# Mutating a nanobody against SlyA

The surface that this nanobody covered on SlyA, a transcriptional regulator from Shimia, had two main parts. One was a largely helical patch of small and hydrophobic side chains edged by polar ones. The other was a helical stretch near the C-terminus, with a methionine followed by several acidic residues.

Target sequence: MAKSPKIFLLMNRAHAAMTRAVEQKTQALAGLSMPQLGVLALLSQKDGQAVSDMAQALSMRKSSLSGLIDRMGERGFVRRMRGAEDGRIVRIFLEPSALDLVRRVDPLVRTANARLLDGFTEAEQAVIGRFLMHIADQAEEIIAAVPVSEQEKAE

Starting nanobody: QVQLVESGGGSVQAGGSLRLSCAASGQTDSIGYMGWFRQAPGKEREGVAALNTYSLRTYYADSVKGRFTVSLDNAKNTVYLQMNSLKPEDTALYYCAAQLLFYKPRRLGNNYNYWGQGTQVTVSA

The two are predicted to dock like this:
């Protein structure tokens, strides 16, 4: 019986399990890897995003994302375009084939999300969402404030 | 895509109150943050207030703390800015902005994903 949840351990286990399950499903349906799915998800919410912003959102090195974008471009899923006003900013756009793919995958993701929440009340689901966003928003500040020595604690 | 429509702007005497509304439509499930910004003539746009749509944590510019309150009505997909004790320096074009879930929160920073067209607030002495 758990008295106090081990947040770091539980989140790592949950993330790994969900990631493996989603990738297996989308690989079987559409031949998509998790990084590819991430790119499609970002661009389906807002097309024409800068590579640097996308890399930050996906927690990827910019160089790794750039290589992934090149490979997705060779497959006809995305295209790179430079901004008319600032040629230093390269933006990524979905091609029509990728839009069709996103439309086929979206119902699967929504159904999976609903099933993952099944068995929790509306109030519990609200707390889950609140907690996850709190961690996403505040974790760096909270953890950075944890003392690493007695001298630092006394300050 | 997300569309944002502000309303509630107008003219008011110093010391008065106004409530701005921002109705969001489209893919609103993907919004993680909503913010209010303002731009006076000849000045850069500045963050006024922001709200995390899940945790409901709020952030305010120092110049408006204690006078402005941001709130969310999830049922209507609408964020509000209650502005009390208004001053002439609050005169500006007020913008609603939305940040998507996948992006790090910008709180009062200007790099939000979606923007409304703005609503004018004028505070006379």
């Amino acid at each position: 019986m758990a008295k106090s949840p081990k947040i770091f351990l539980l989140m790592n286990r949950a993330h790994a399990a969900m990631t493996r399950a989603v990738e297996q499903k989308t690989q079987a349906l559409a031949g998509l890897s998790m990084p590819q799915l991430g790119v499609l998800a970002l661009l389906s919410q807002k097309d024409g995003q800068a590579v640097s912003d996308m890399a930050q959102a996906l927690s990827m090195r910019k160089s790794s994302l750039s290589g992934l974008i090149d490979r997705m471009g060779e497959r006809g899923f995305v295209r790179r375009m430079r901004g008319a006003e600032d040629g230093r900013i390269v933006r990524i756009f979905l091609e029509p084939s990728a839009l069709d793919l996103v439309r086929r995958v979206d119902p699967l993701v929504r159904t999976a999300n609903a099933r993952l929440l099944d068995g929790f009340t509306e109030a519990e689901q609200a707390v889950i969402g609140r907690f996850l966003m709190h961690i996403a928003d505040q974790a760096e500040e909270i953890i950075a404030a944890v003392p690493v020595s007695e001298q630092e604690k006394a300050e | 895509q997300v569309q944002l429509v502000e309303s509630g702007g107008g003219s008011v005497q110093a010391g008065g109150s106004l409530r701005l509304s921002c109705a969001a439509s489209g893919q609103t499930d993907s919004i993680g943050y909503m913010g209010w910004f303002r731009q006076a003539p000849g000045k850069e746009r500045e963050g006024v207030a922001a709200l995390n749509t899940y945790s409901l944590r709020t952030y305010y510019a120092d110049s408006v703390k204690g006078r402005f309150t941001v709130s969310l009505d999830n049922a209507k997909n609408t964020v509000y800015l209650q502005m009390n004790s208004l001053k002439p320096e609050d005169t500006a074009l007020y913008y609603c902005a939305a940040q998507l879930l996948f992006y790090k929160p910008r709180r009062l920073g200007n790099n939000y994903n979606y923007w409304g067209q703005g609503t004018q607030v004028t505070v006379s002495a």

Numbering runs sequentially along each chain, without an antibody scheme. All structures and binding effects here were computed, and none was measured. Each variant was compared with its parent, the best design up to that point.

## N113D

The backbone of N113, in the binder's CDR3, hydrogen-bonded to target K46. The predicted binding call for N113D was no change. The aspartate formed a salt bridge with K46, but contacts elsewhere with target A41, M133 and D137 lapsed, perhaps offsetting it. The parent was kept.

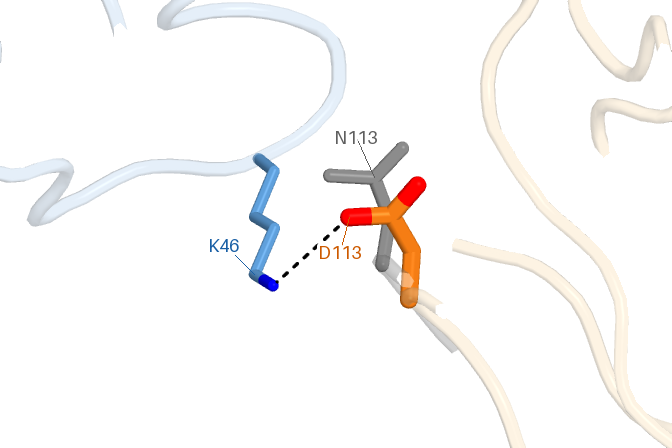
N113D beside target K46, with the old side chain in gray, the new one in orange and target residues in blue. Here and below, any dashes link polar atoms that lie close in one sampled model; the text counts only contacts that most of the models share.

## F102Y

CDR3 residue F102 rested against target A41, L42 and Q45. With F102Y, the nanobody was expected to bind about equally well. Tyrosine touched only L42, and its hydroxyl found no partner on the target, so it seemed to offer no advantage. Phenylalanine stayed.

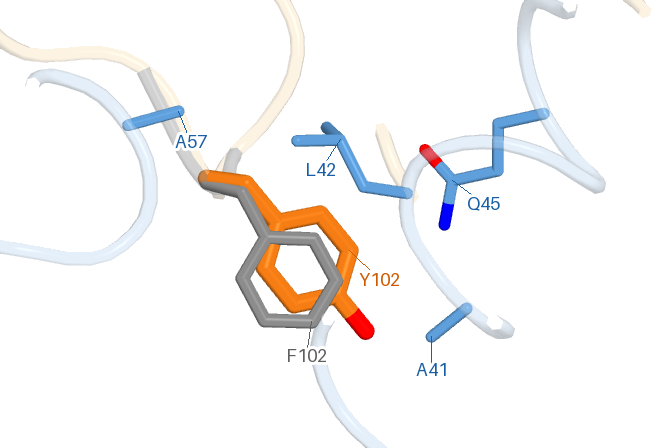
F102Y with target A41, L42, Q45 and A57.

## S55T

S55, in CDR2, only grazed target R130. Computed against the parent, S55T came out positive for binding. Threonine nestled against target R130, M133 and H134, probably because its extra methyl group filled space along the helix while the hydroxyl was retained. This variant became the parent.

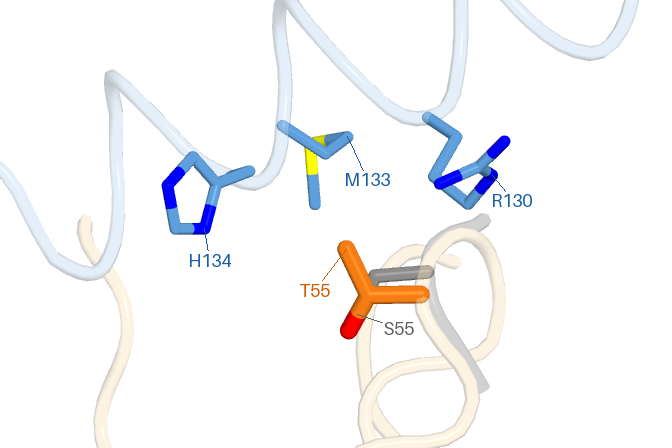
S55T with target R130, M133 and H134.

## F102D

In this parent, the binder's F102 lay against target A41 and L42. The predicted verdict on F102D was worsened binding. Aspartate kept L42 and hydrogen-bonded to target Q45, but lost A41. A small charged group was probably a poor substitute for a ring on this hydrophobic patch, and the mutation was dropped.

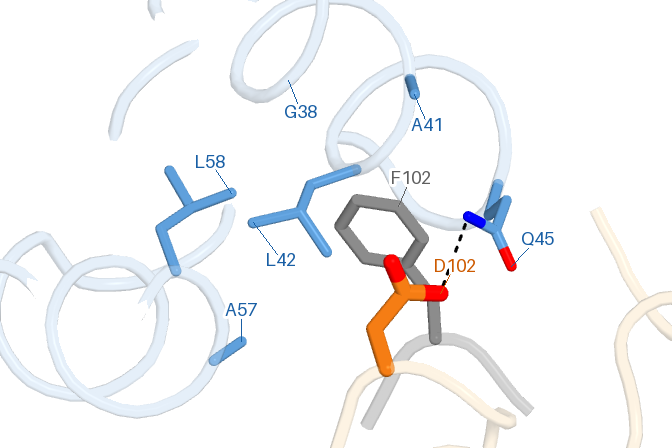
F102D with target A41, L42, Q45 and L58.

## T55V

The binder's T55 contacted target R130, M133 and H134. As for T55V, modelled binding worsened. Valine held on to R130 and H134 but lost M133, while binder R57 gained a salt bridge to target D137. Valine is shaped much like threonine, which suggested that the hydroxyl mattered, although it made no evident hydrogen bond to the target. Threonine remained.

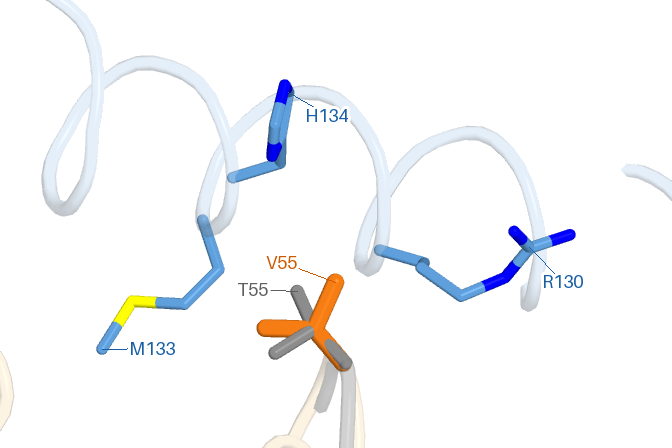
T55V with target R130, M133 and H134.

## Y33P

Y33, in CDR1, leaned on target D137 and hydrogen-bonded to it. Y33P was evaluated as a large predicted loss. No reliable bound arrangement emerged, so its contacts could not be read. Proline removes the aromatic ring and restricts the backbone, and either could have been responsible. It was discarded.

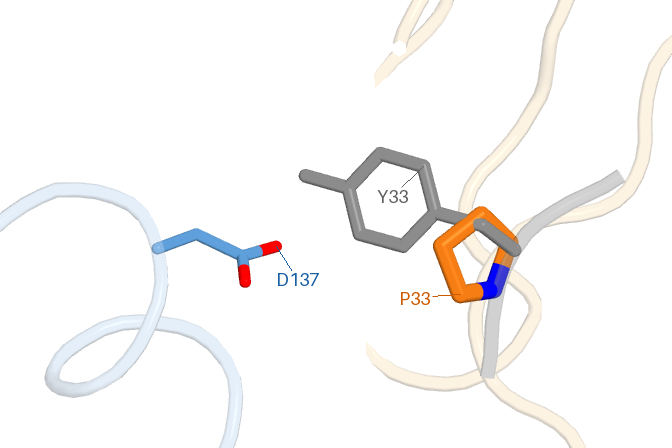
Y33P with target D137.

## R107E

R107, in CDR3, formed salt bridges with target D137 and E141 and hydrogen-bonded to the D137 backbone. The computed binding call for R107E was no change. Glutamate made no lasting target contact, and nearby interactions shifted, with binder K104 settling against D137. The contacts did not explain why reversing a charge beside acidic residues was tolerated. The parent stood.

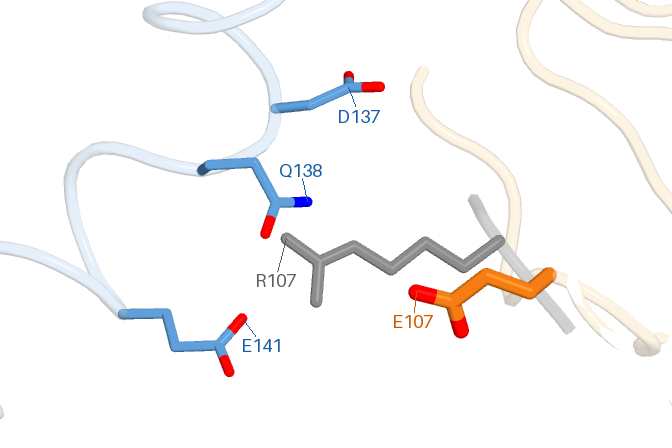
R107E with target D137, Q138 and E141.

## Y54T

CDR2 residue Y54 covered target G129 and M133. With Y54T, the nanobody was expected to bind less well. Threonine reached only M133. Glycine leaves an open spot on a helix that a flat ring can cover, and threonine was probably too short to do so. Tyrosine was retained.

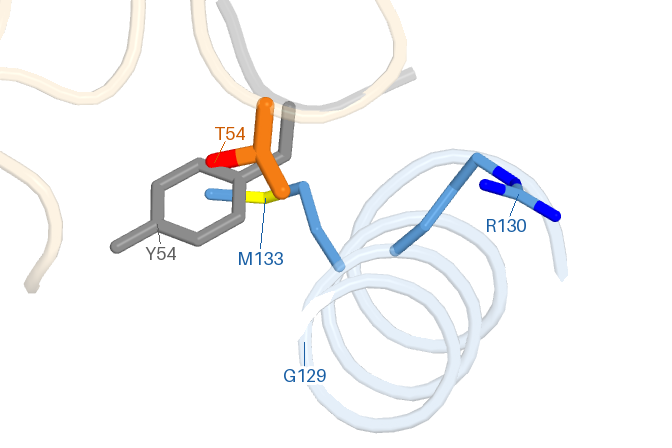
Y54T with target G129, R130 and M133.

## T55N

The binder's T55 sat against target R130, M133 and H134. Computed against the parent, T55N was strongly negative for binding. The model could not place this variant with confidence. Asparagine is polar but longer and differently branched, so the site may have needed threonine's compact shape as well as its polarity. The mutation was set aside.

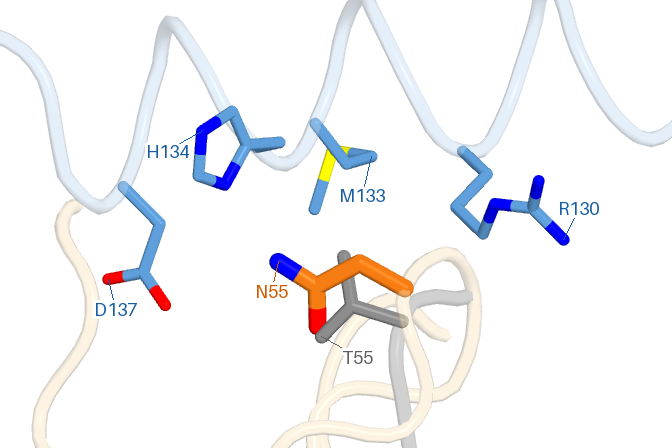
T55N with target R130, M133, H134 and D137.

## F102W

The ring of binder F102 touched target A41 and L42. The predicted verdict on F102W was improved binding. Tryptophan kept both contacts, extended to target L58 and Q45, and hydrogen-bonded to Q45. Aspartate had also bonded to Q45, so the likely advantage was pairing that bond with a broad nonpolar surface. F102W joined S55T in the parent.

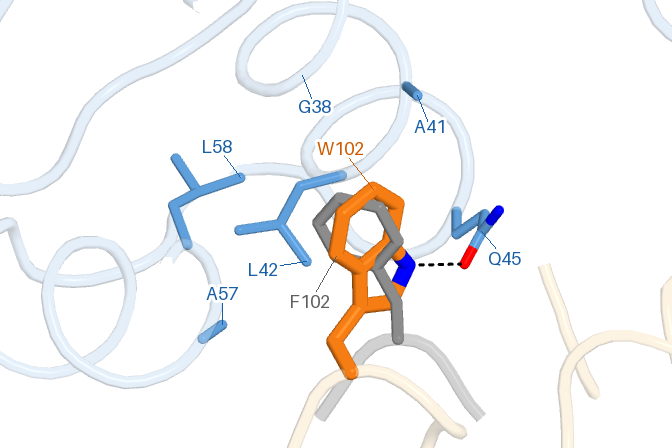
F102W with target A41, L42, Q45 and L58.

## Y103F

Y103, in CDR3, lay against target D53 and A57 and hydrogen-bonded to Q49. As for Y103F, modelled binding held. Phenylalanine gave up the hydrogen bond, kept D53 and A57, and touched target L42. The hydroxyl appeared dispensable, or the added packing made up for it. Tyrosine stayed.

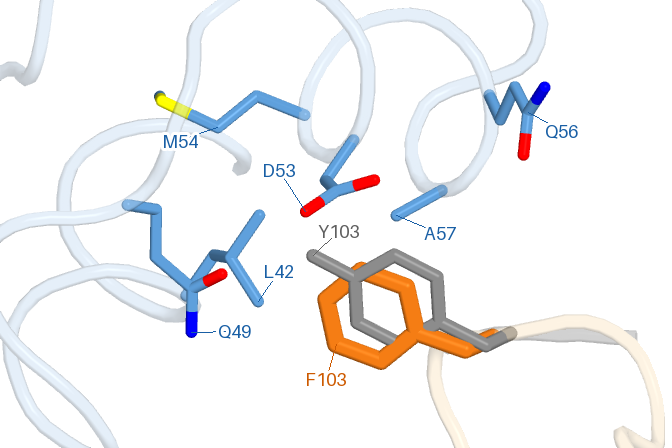
Y103F with target L42, Q49, D53 and A57.

## Y33F

The binder's Y33 now touched target M133 as well as D137, with its hydrogen bond to D137 intact. Y33F was evaluated as a predicted gain. Phenylalanine contacted only D137, but binder Y59 and R107 gained hydrogen bonds to that residue, and binder P105 reached target A136. Removing the hydroxyl may have let these neighbors settle more favorably. The mutation was carried forward.

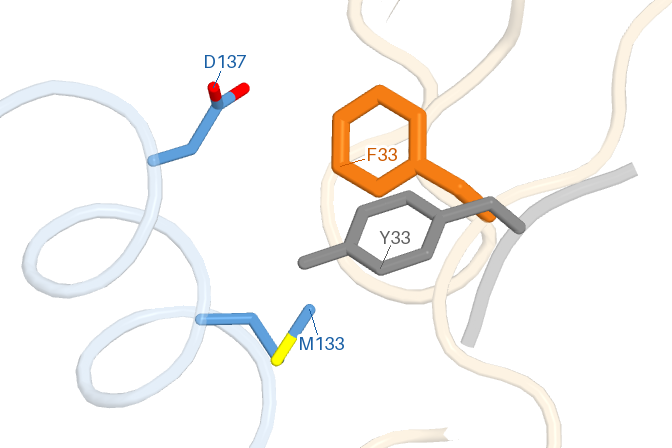
Y33F with target M133 and D137.

## F33I

The binder's F33 pressed against target D137. The predicted binding call for F33I was a large loss. Isoleucine made no persistent target contact, and binder Y59 lost its hydrogen bond to target Q138. Hydrophobicity alone seemed insufficient: together with the proline result, this pointed to a need for a flat aromatic ring. Phenylalanine remained.

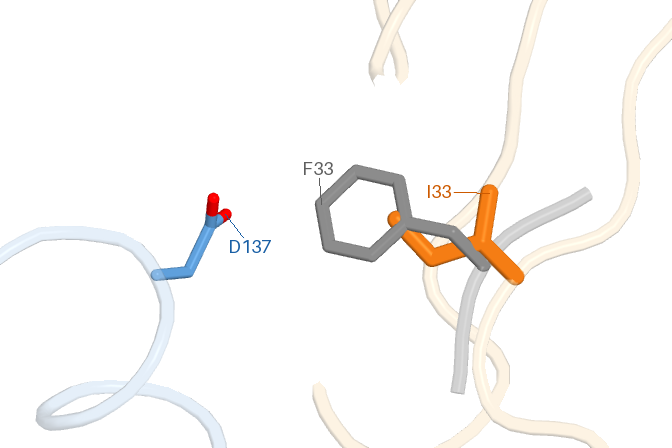
F33I with target D137.

## Y54E

The binder's Y54 still spanned target G129 and M133. With Y54E, the nanobody was expected to bind far worse. Like threonine, glutamate kept M133 and lost G129. The steeper decline may have reflected the added cost of placing a charge against a nonpolar surface. The parent was unchanged.

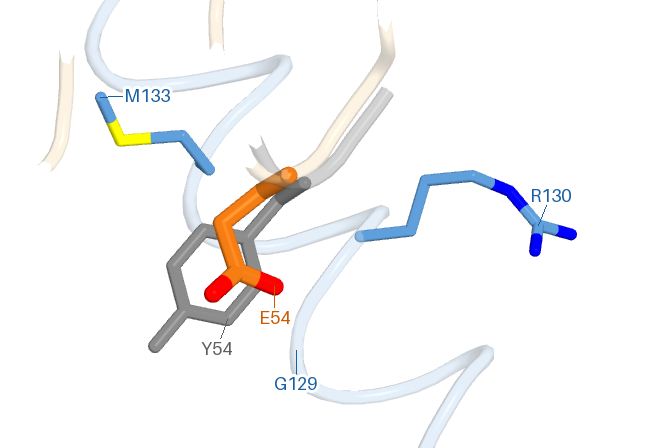
Y54E with target G129, R130 and M133.

## R107H

The binder's R107 paired with target D137 and E141 and bonded to the D137 backbone. Computed against the parent, R107H was negative for binding. Histidine merely brushed D137, and binder N113 lost its backbone bond to target K46. Lost salt bridges alone could not account for this, since glutamate had been tolerated in an earlier parent. The ring may have disturbed the loop instead. Arginine was kept.

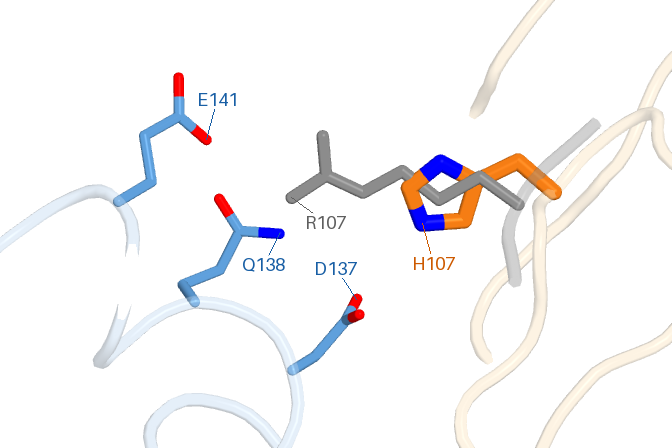
R107H with target D137, Q138 and E141.

## P105H

P105, in CDR3, fitted against target A136 and D137. The predicted verdict on P105H was worsened binding. Histidine kept D137 but lost A136. Proline probably supplied both a close fit and a backbone restraint that histidine lacked, so it stayed.

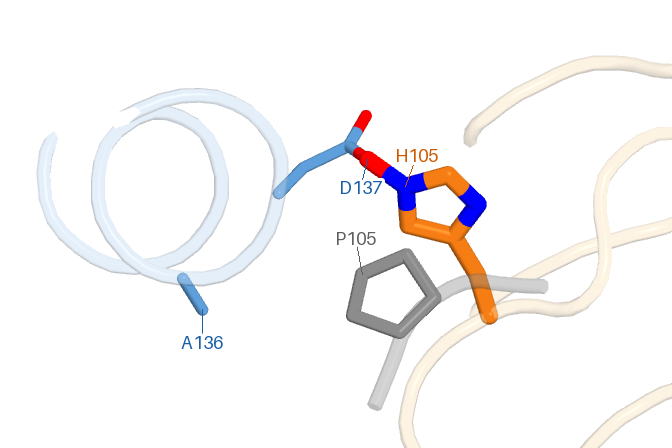
P105H with target A136 and D137.

## The resulting design

The best design combined Y33F/S55T/F102W. It was predicted to bind far better than the starting nanobody, although confidence in its modelled interface was only moderate.

Final nanobody: QVQLVESGGGSVQAGGSLRLSCAASGQTDSIGFMGWFRQAPGKEREGVAALNTYTLRTYYADSVKGRFTVSLDNAKNTVYLQMNSLKPEDTALYYCAAQLLWYKPRRLGNNYNYWGQGTQVTVSA

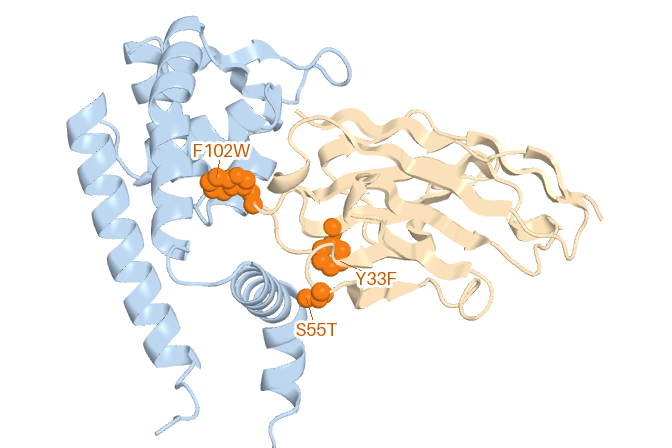
The whole final complex, with the target in pale blue, the binder in pale orange and the side chains that differ from the start as orange spheres.

## What this target wants from a binder

On the target patch formed by A41, L42, Q45 and L58, the predictions favored a large aromatic residue at binder position 102, best of all tryptophan, which could also donate a hydrogen bond. Next to it, position 103 accepted tyrosine or phenylalanine against target D53 and A57.

Along the target's C-terminal helical stretch, they favored tyrosine at binder position 54 over G129 and M133, and threonine at 55 against R130, M133 and H134. Around target D137, they favored phenylalanine at binder position 33 and proline at 105. Binder Y59 and R107 supplied polar contacts there, though arginine's charge was not clearly required.

The predictions argued against replacing the rings at binder positions 33, 54 and 102 with aliphatic, small or acidic side chains, and against valine or asparagine at 55 and histidine at 105 or 107. Overall, close shape matching was a better guide to predicted binding than the gain or loss of any one salt bridge or hydrogen bond.